Mutations at the interface of a minibinder and a Nudix hydrolase domain

The target is a Nudix hydrolase domain-containing protein: MEKLEDLSPVSREYFRTLPRRRVAAGLVIRNNEGCVLAVKPNYKEGWLLPGGTVDPGEAPRTAARREGREELGLDIEPGALLLIAHSAFPDPVGDGLVFLYDGRSLPDDARIILQEEELTEWKFVAPSEFEEYFGSHGAVHVGSALTGLAEGRTLELEDGVELV

The starting binder is a miniprotein of 89 residues: SELADRMRAFIREVADDPDYSAEEKKETVLDAIDELSKNERKLFVGVLVDILMSLLGVSDDKKKVYVDFLQALVEKFLDGEIDFAKYFR

Modelled complex:
């Protein structure tokens, strides 16, 4: 019974030492005017796309859908992957990956039920306002995701710069 | 907000002070956060992460001091008072 645990403690530790990345996933949800749904967290300035950290054993698409349910009370089946973005920081903060999925369109009167423990507001944000609401980094990600949607492709970014 | 703007100015002033070692800068940030309420600590972390995000694409040397600040805060709040992962989404 305990033999396998005894025989492979080094093997188990080896996989824990492999390089890792933080992964987050989010939804780009639009209204009929092309504005993008943003949520306002109570723990920082600025606004965010609905989304969050991908849990162990969870795929990024699954995480995006789960976050839509948790943060908005909406079960949105994610569409195409619009953006994969890598952001590099020195150890120990390290590197991160963000996956943004097409979150479909909602009518302006959609019933959104915010997760009130962490989110205080929601709004459809026009592209001209992306930097004001999402900050310069977030605006690049949201704008790039919309480009991916319009062109029918997935954009790949490193530190806010599109790759080929 | 006005408080976030003061926090941003404070963090940048500490980071850029040529008279202090990296350890002294970290200690200064840790001392400052001890004086903050729970909600103010969350805002402080958010401001720090926003500064880091504004430095994407800049050399690692310039980012390093802010990474050191964040690491110090993570170590101080290992008890789960602050969910740091939520800031990187």
């Amino acid at each position: 019974m305990e033999k396998l645990e005894d025989l492979s403690p080094v093997s188990r530790e080896y996989f824990r030492t492999l390089p890792r990345r933080r992964v987050a996933a989010g939804l780009v949800i639009r209204n009929n005017e092309g504005c993008v749904l943003a949520v306002k967290p109570n723990y920082k300035e600025g606004w965010l796309l609905p989304g969050g950290t991908v849990d162990p054993g969870e795929a990024p698409r699954t995480a995006a859908r789960r976050e839509g349910r948790e943060e908005l009370g909406l079960d949105i089946e994610p569409g195409a992957l619009l953006l994969i973005a890598h952001s590099a920081f020195p150890d120990p903060v390290g590197d991160g990956l963000v996956f943004l999925y097409d979150g479909r369109s909602l009518p302006d009167d959609a019933r959104i039920i915010l997760q009130e423990e962490e989110l205080t507001e929601w709004k459809f944000v026009a592209p001209s306002e992306f930097e004001e609401y999402f900050g310069s980094h977030g605006a690049v990600h949201v704008g790039s995701a919309l480009t991916g949607l319009a062109e029918g492709r997935t954009l790949e970014l490193e530190d806010g710069v599109e790759l080929v | 907000s006005e408080l976030a703007d003061r926090m941003r100015a404070f963090i940048r002033e500490v980071a850029d002070d040529p008279d202090y070692s990296a350890e002294e800068k970290k200690e200064t940030v840790l001392d400052a956060i001890d004086e903050l309420s729970k909600n103010e600590r969350k805002l402080f972390v958010g401001v720090l992460v926003d500064i880091l995000m504004s430095l994407l694409g800049v050399s690692d040397d310039k980012k390093k001091v802010y990474v050191d600040f964040l690491q110090a805060l993570v170590e101080k709040f290992l008890d789960g008072e602050i969910d740091f992962a939520k800031y990187f989404r």

The site includes a target loop bearing Tyr43, Lys44 and Glu45, a largely nonpolar stretch from Phe89 to Val93 with His137 nearby, and a polar group formed by Glu71 and the backbone of Leu49 and Gly51. The binder meets these mainly through its third and fourth helices and its C-terminal tail. Nothing here is measured experimentally: structures and binding effects alike are computational predictions. Each variant is made from, and compared with, the best design so far, called the template.

1. Gln71Leu replaces a residue in binder helix 4 that rests against target Pro92. The predicted takeaway is that binding deteriorates sharply. The variant cannot be placed reliably on the target, so its contacts are unknown. Leucine should suit a proline ring, which suggests that the polar amide of glutamine matters for another reason, perhaps exposure to water.

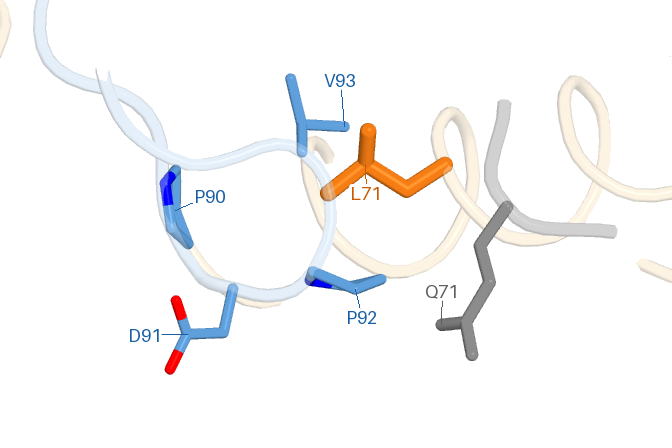
Gln71Leu laid onto the template's pose near target Pro90 to Val93, with the old side chain gray, the new one orange and target residues blue. The close-ups each come from a single predicted structure, whose polar contacts are dashed; the text goes by what most predictions agree on, which may be fewer bonds.

2. Val67Arg alters a helix 4 residue that lies against target Pro90 and Val93. Following this mutation, the target is expected to be bound far worse than by the template. No dependable binding geometry emerges. A long, charged side chain is probably a poor match for this nonpolar surface.

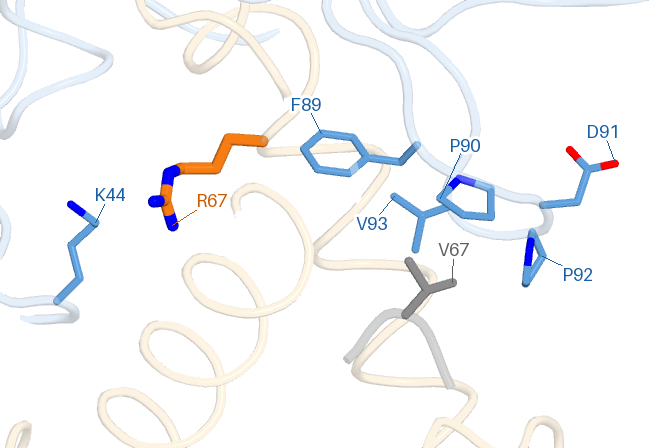
Val67Arg laid onto the template's pose, with target Lys44 and Phe89 to Val93.

3. Arg89Pro changes the binder's last residue, which forms a salt bridge with target Glu71, hydrogen bonds to the backbone of Leu49 and Gly51, and touches Leu48, Gly51 and Gly52. In the model, the mutation makes the binder hold the target less well. The new arrangement is uncertain, but proline has neither the charge nor the hydrogen bond donors of arginine, a likely cause of the loss.

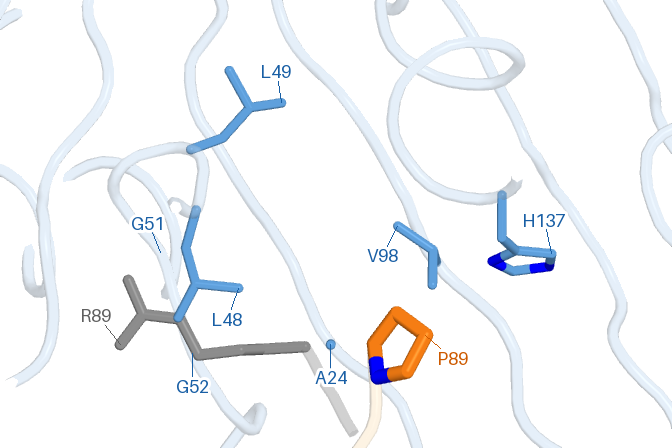
Arg89Pro with target residues including Leu48, Leu49, Gly51 and Gly52.

4. Leu52Ile moves a side-chain branch in helix 3, where leucine contacts target Phe89. With isoleucine in place, the target is predicted to be engaged worse than by the template. The complex is too uncertain to assign contacts. Since both residues are nonpolar and equal in size, shape or the lower helix preference of isoleucine may be responsible.

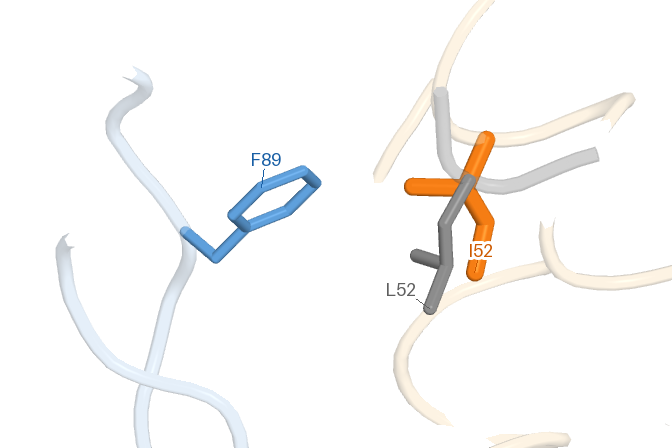
Leu52Ile beside target Phe89.

5. Lys64Arg keeps the positive charge of a helix 4 residue that only grazes target Pro90. Once it is made, the computed interaction is about as strong as before, and the template is retained. Arginine settles against Pro90 and hydrogen bonds to the backbone of target Asp91. These gains may be offset by the cost of ordering and dehydrating a flexible side chain.

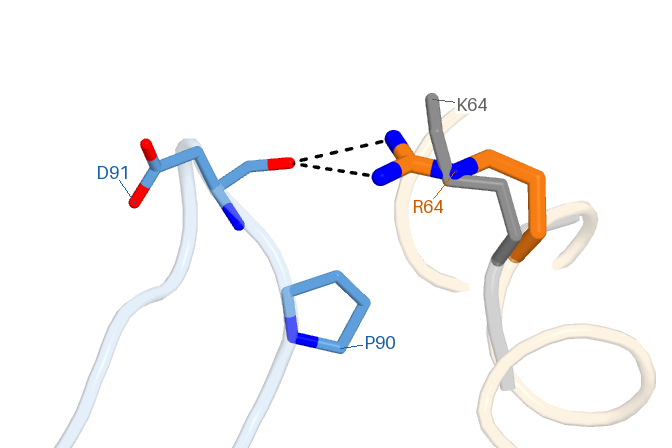
Lys64Arg with target Pro90 and Asp91.

6. Leu52Phe puts an aromatic ring in place of the helix 3 leucine that meets target Phe89. The upshot is that predicted binding deteriorates. No trustworthy placement is found, so there is no evidence of ring stacking. Together with Leu52Ile, this suggests that the position depends on the shape of leucine as well as its hydrophobicity.

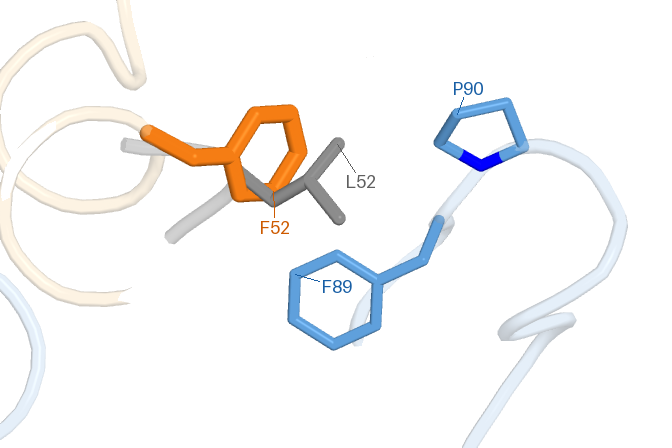
Leu52Phe with target Phe89 and Pro90.

7. Val67Met lengthens the helix 4 side chain facing target Pro90 and Val93 while keeping it nonpolar. After this change, the target is expected to be bound worse than by the template. The contacts of methionine remain unresolved. Both replacements tried here are longer than valine, so space may be limited, with the charge of arginine perhaps adding a further penalty.

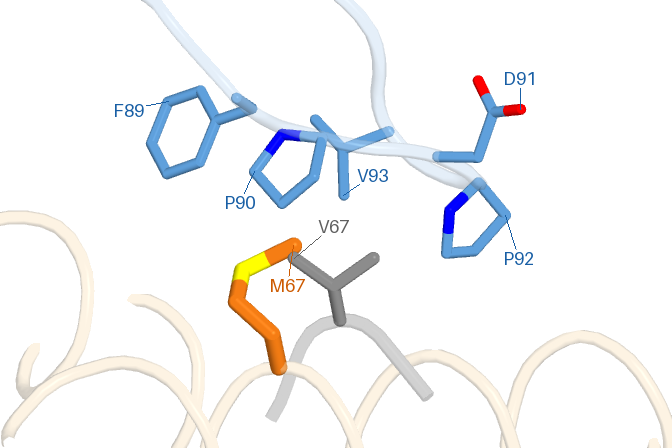
Val67Met with target Phe89 to Val93.

8. Lys42Glu reverses the charge of a helix 3 residue that leans on target Tyr43. The mutation is predicted to make the design bind far better, and this variant becomes the template. Glutamate still touches Tyr43, while binder Lys63 loses contact with target Phe89 and binder Lys86 loses its packing and salt bridge with target Glu118. These contacts do not explain the gain. A better charge balance, near target Lys44 or within the binder, is one possibility.

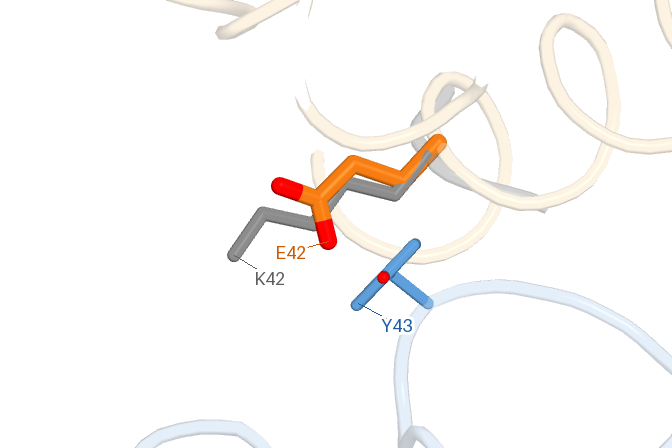
Lys42Glu beside target Tyr43.

9. Arg89Leu replaces the terminal arginine, which in the new template still pairs with target Glu71, bonds to the backbone of Leu49 and Gly51, and touches Leu48 and Gly52. With leucine in place, modelled engagement is far worse than for the template. The variant has no well-defined position on the target. Like proline, leucine cannot supply the polar bonds of arginine, which suggests that they anchor the tail.

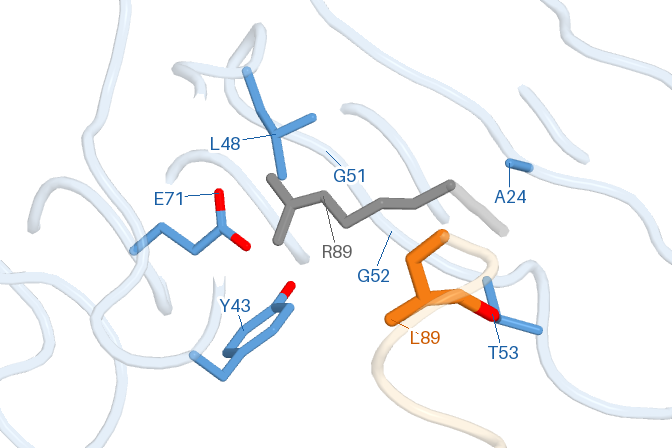
Arg89Leu with target residues including Leu48, Gly51, Gly52 and Glu71.

10. Val47Ser alters a helix 3 residue that has no persistent contact with the target. Once it is made, the predicted interaction is weakened. Serine makes no lasting contact either. At target Glu45, binder Arg8 gains a salt bridge and binder Ser1 loses a hydrogen bond. The effect is probably indirect, perhaps through looser packing within the binder.

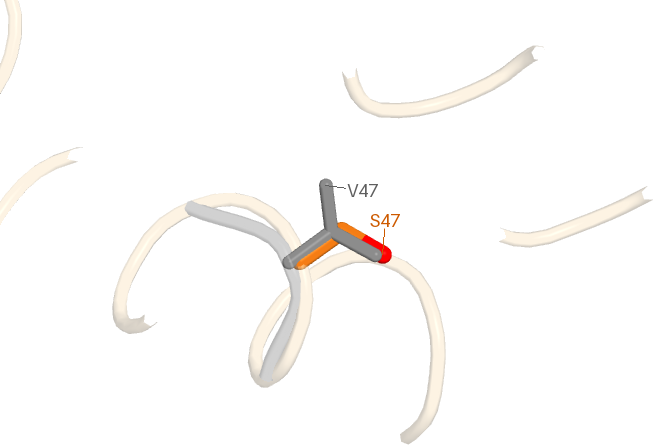
Val47Ser, with no target residue close enough to be drawn.

11. Val67Arg is now made in the template carrying Glu42, where valine still sits against target Pro90 and Val93. The computed verdict is that binding deteriorates greatly. Again the binder cannot be positioned with confidence. The same result in both backgrounds points to a local mismatch between arginine and this surface.

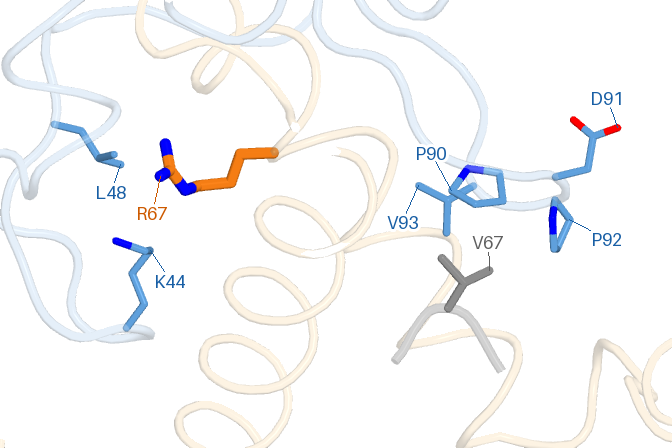
Val67Arg laid onto the template's pose, with target Lys44, Leu48 and Pro90 to Val93.

12. Leu70Val shortens a helix 4 residue that, in this template, only brushes target Val93. Following the mutation, the target is expected to be bound about as well as by the template, which stays unchanged. Valine packs against Val93, and binder Tyr87 gains a hydrogen bond to the backbone of target Tyr43. The position seems to accept either aliphatic residue, with no clear benefit from the added contacts.

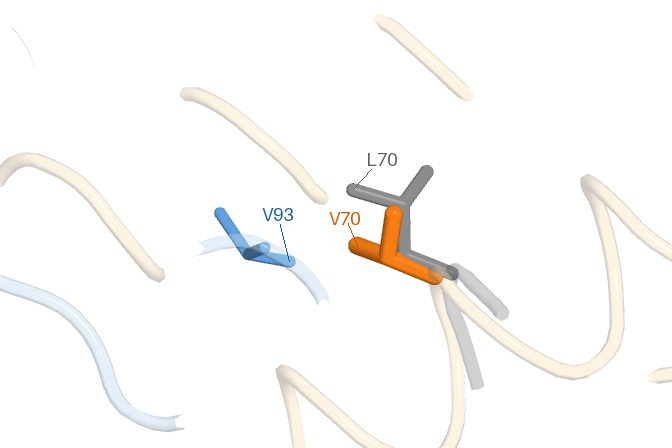
Leu70Val beside target Val93.

13. Ala85Ser adds a hydroxyl to a tail residue in marginal contact with target Thr53. By prediction, it makes the design bind far worse. Serine remains at the fringe of Thr53, while binder Lys63 shifts its packing from target Pro90 to Phe89. Such small changes do not account for so large a loss, although the hydroxyl might disturb the conformation of the tail.

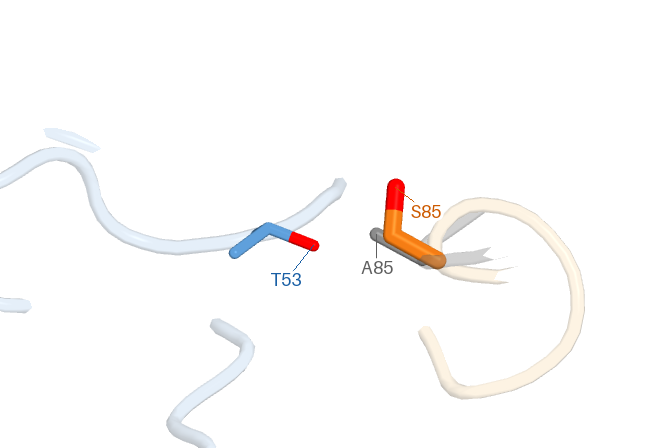
Ala85Ser beside target Thr53.

14. Gly57His introduces a side chain in the loop between helices 3 and 4, where glycine scarcely reaches target Asp159. With histidine in place, the target is predicted to be engaged far worse than by the template. Histidine does pack against Asp159, so the cause probably lies elsewhere. The loop may need backbone angles that glycine adopts more readily than other residues.

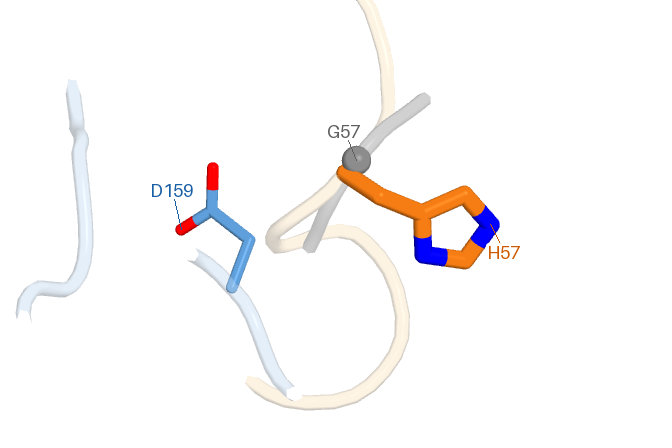
Gly57His beside target Asp159.

15. Phe88Asp exchanges an aromatic tail residue, which lies against target Arg22 and Val93, for a small acid. Once it is made, the modelled interaction is severely undermined. Aspartate touches Arg22 and forms a salt bridge with it, but loses Val93. Binder Asp83 gains packing and a hydrogen bond with target Thr53, and binder Phe84 meets Arg22. Meanwhile binder Glu42 leaves target Tyr43, and binder Asp60 and Lys63 leave target Pro90. The new polar bonds apparently cannot repay the loss of the ring and the disturbed packing.

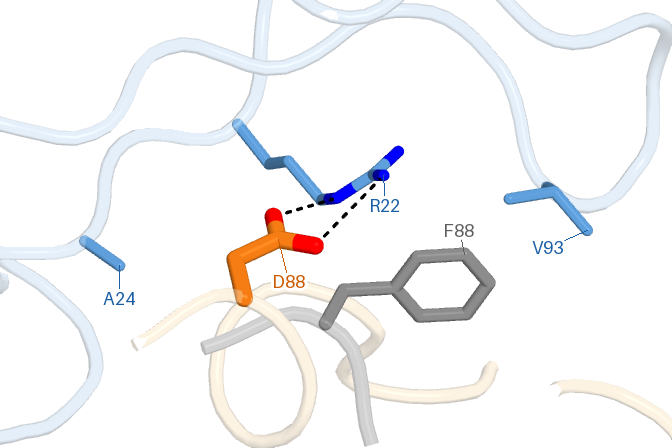
Phe88Asp with target Arg22, Ala24 and Val93.

16. Met53Tyr replaces a helix 3 residue that, in this template, contacts target Phe89. The takeaway is that predicted binding improves, and the mutation is kept. Tyrosine retains Phe89 and also reaches target His137, as methionine does in the starting design. Its broad, rigid ring probably spans these aromatic side chains more steadily than a flexible chain can.

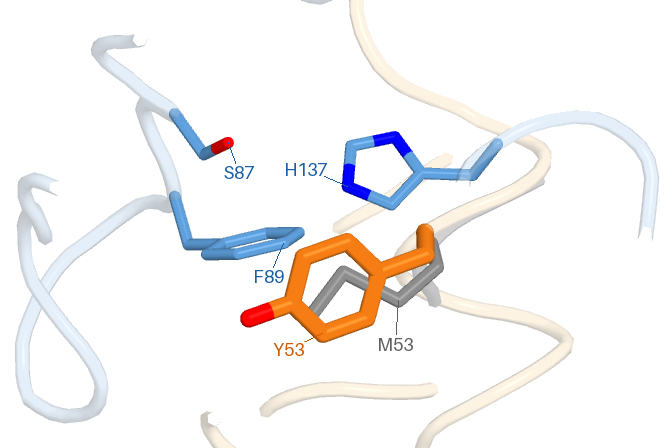
Met53Tyr with target Ser87, Phe89 and His137.

The best design overall is Lys42Glu + Met53Tyr, which has a confidently modelled interface and is predicted to bind far better than the starting binder. Its sequence is: SELADRMRAFIREVADDPDYSAEEKKETVLDAIDELSKNERELFVGVLVDILYSLLGVSDDKKKVYVDFLQALVEKFLDGEIDFAKYFR

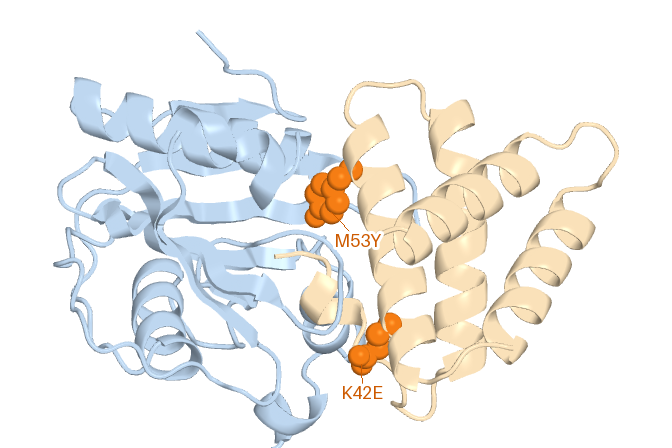
The whole final complex, with the target pale blue, the binder pale orange and the side chains of Glu42 and Tyr53 as orange spheres.

The predictions favor a binder that covers the target's Phe89 to Val93 stretch with closely fitted side chains: leucine at binder position 52, tyrosine at 53, compact valine at 67 and glutamine at 71. In the tail, they favor aromatic Phe88 against target Arg22 and Val93, and Arg89 bonded to target Glu71 and the nearby backbone. Beside target Tyr43, glutamate is strongly preferred to lysine at position 42. Binder Asp50, paired with target Lys44, and Leu56, against target Phe89 and His137, also form part of the modelled interface, although neither is varied.

Positions 64 and 70 tolerate the conservative mutations tried. The predictions disfavor longer side chains at 67, isoleucine or phenylalanine at 52, leucine at 71, serine at 47 or 85, histidine in place of Gly57, and removal of the ring at 88 or the guanidinium group at 89. An added contact is not sufficient for better predicted binding, and residues that hardly meet the target can still matter greatly.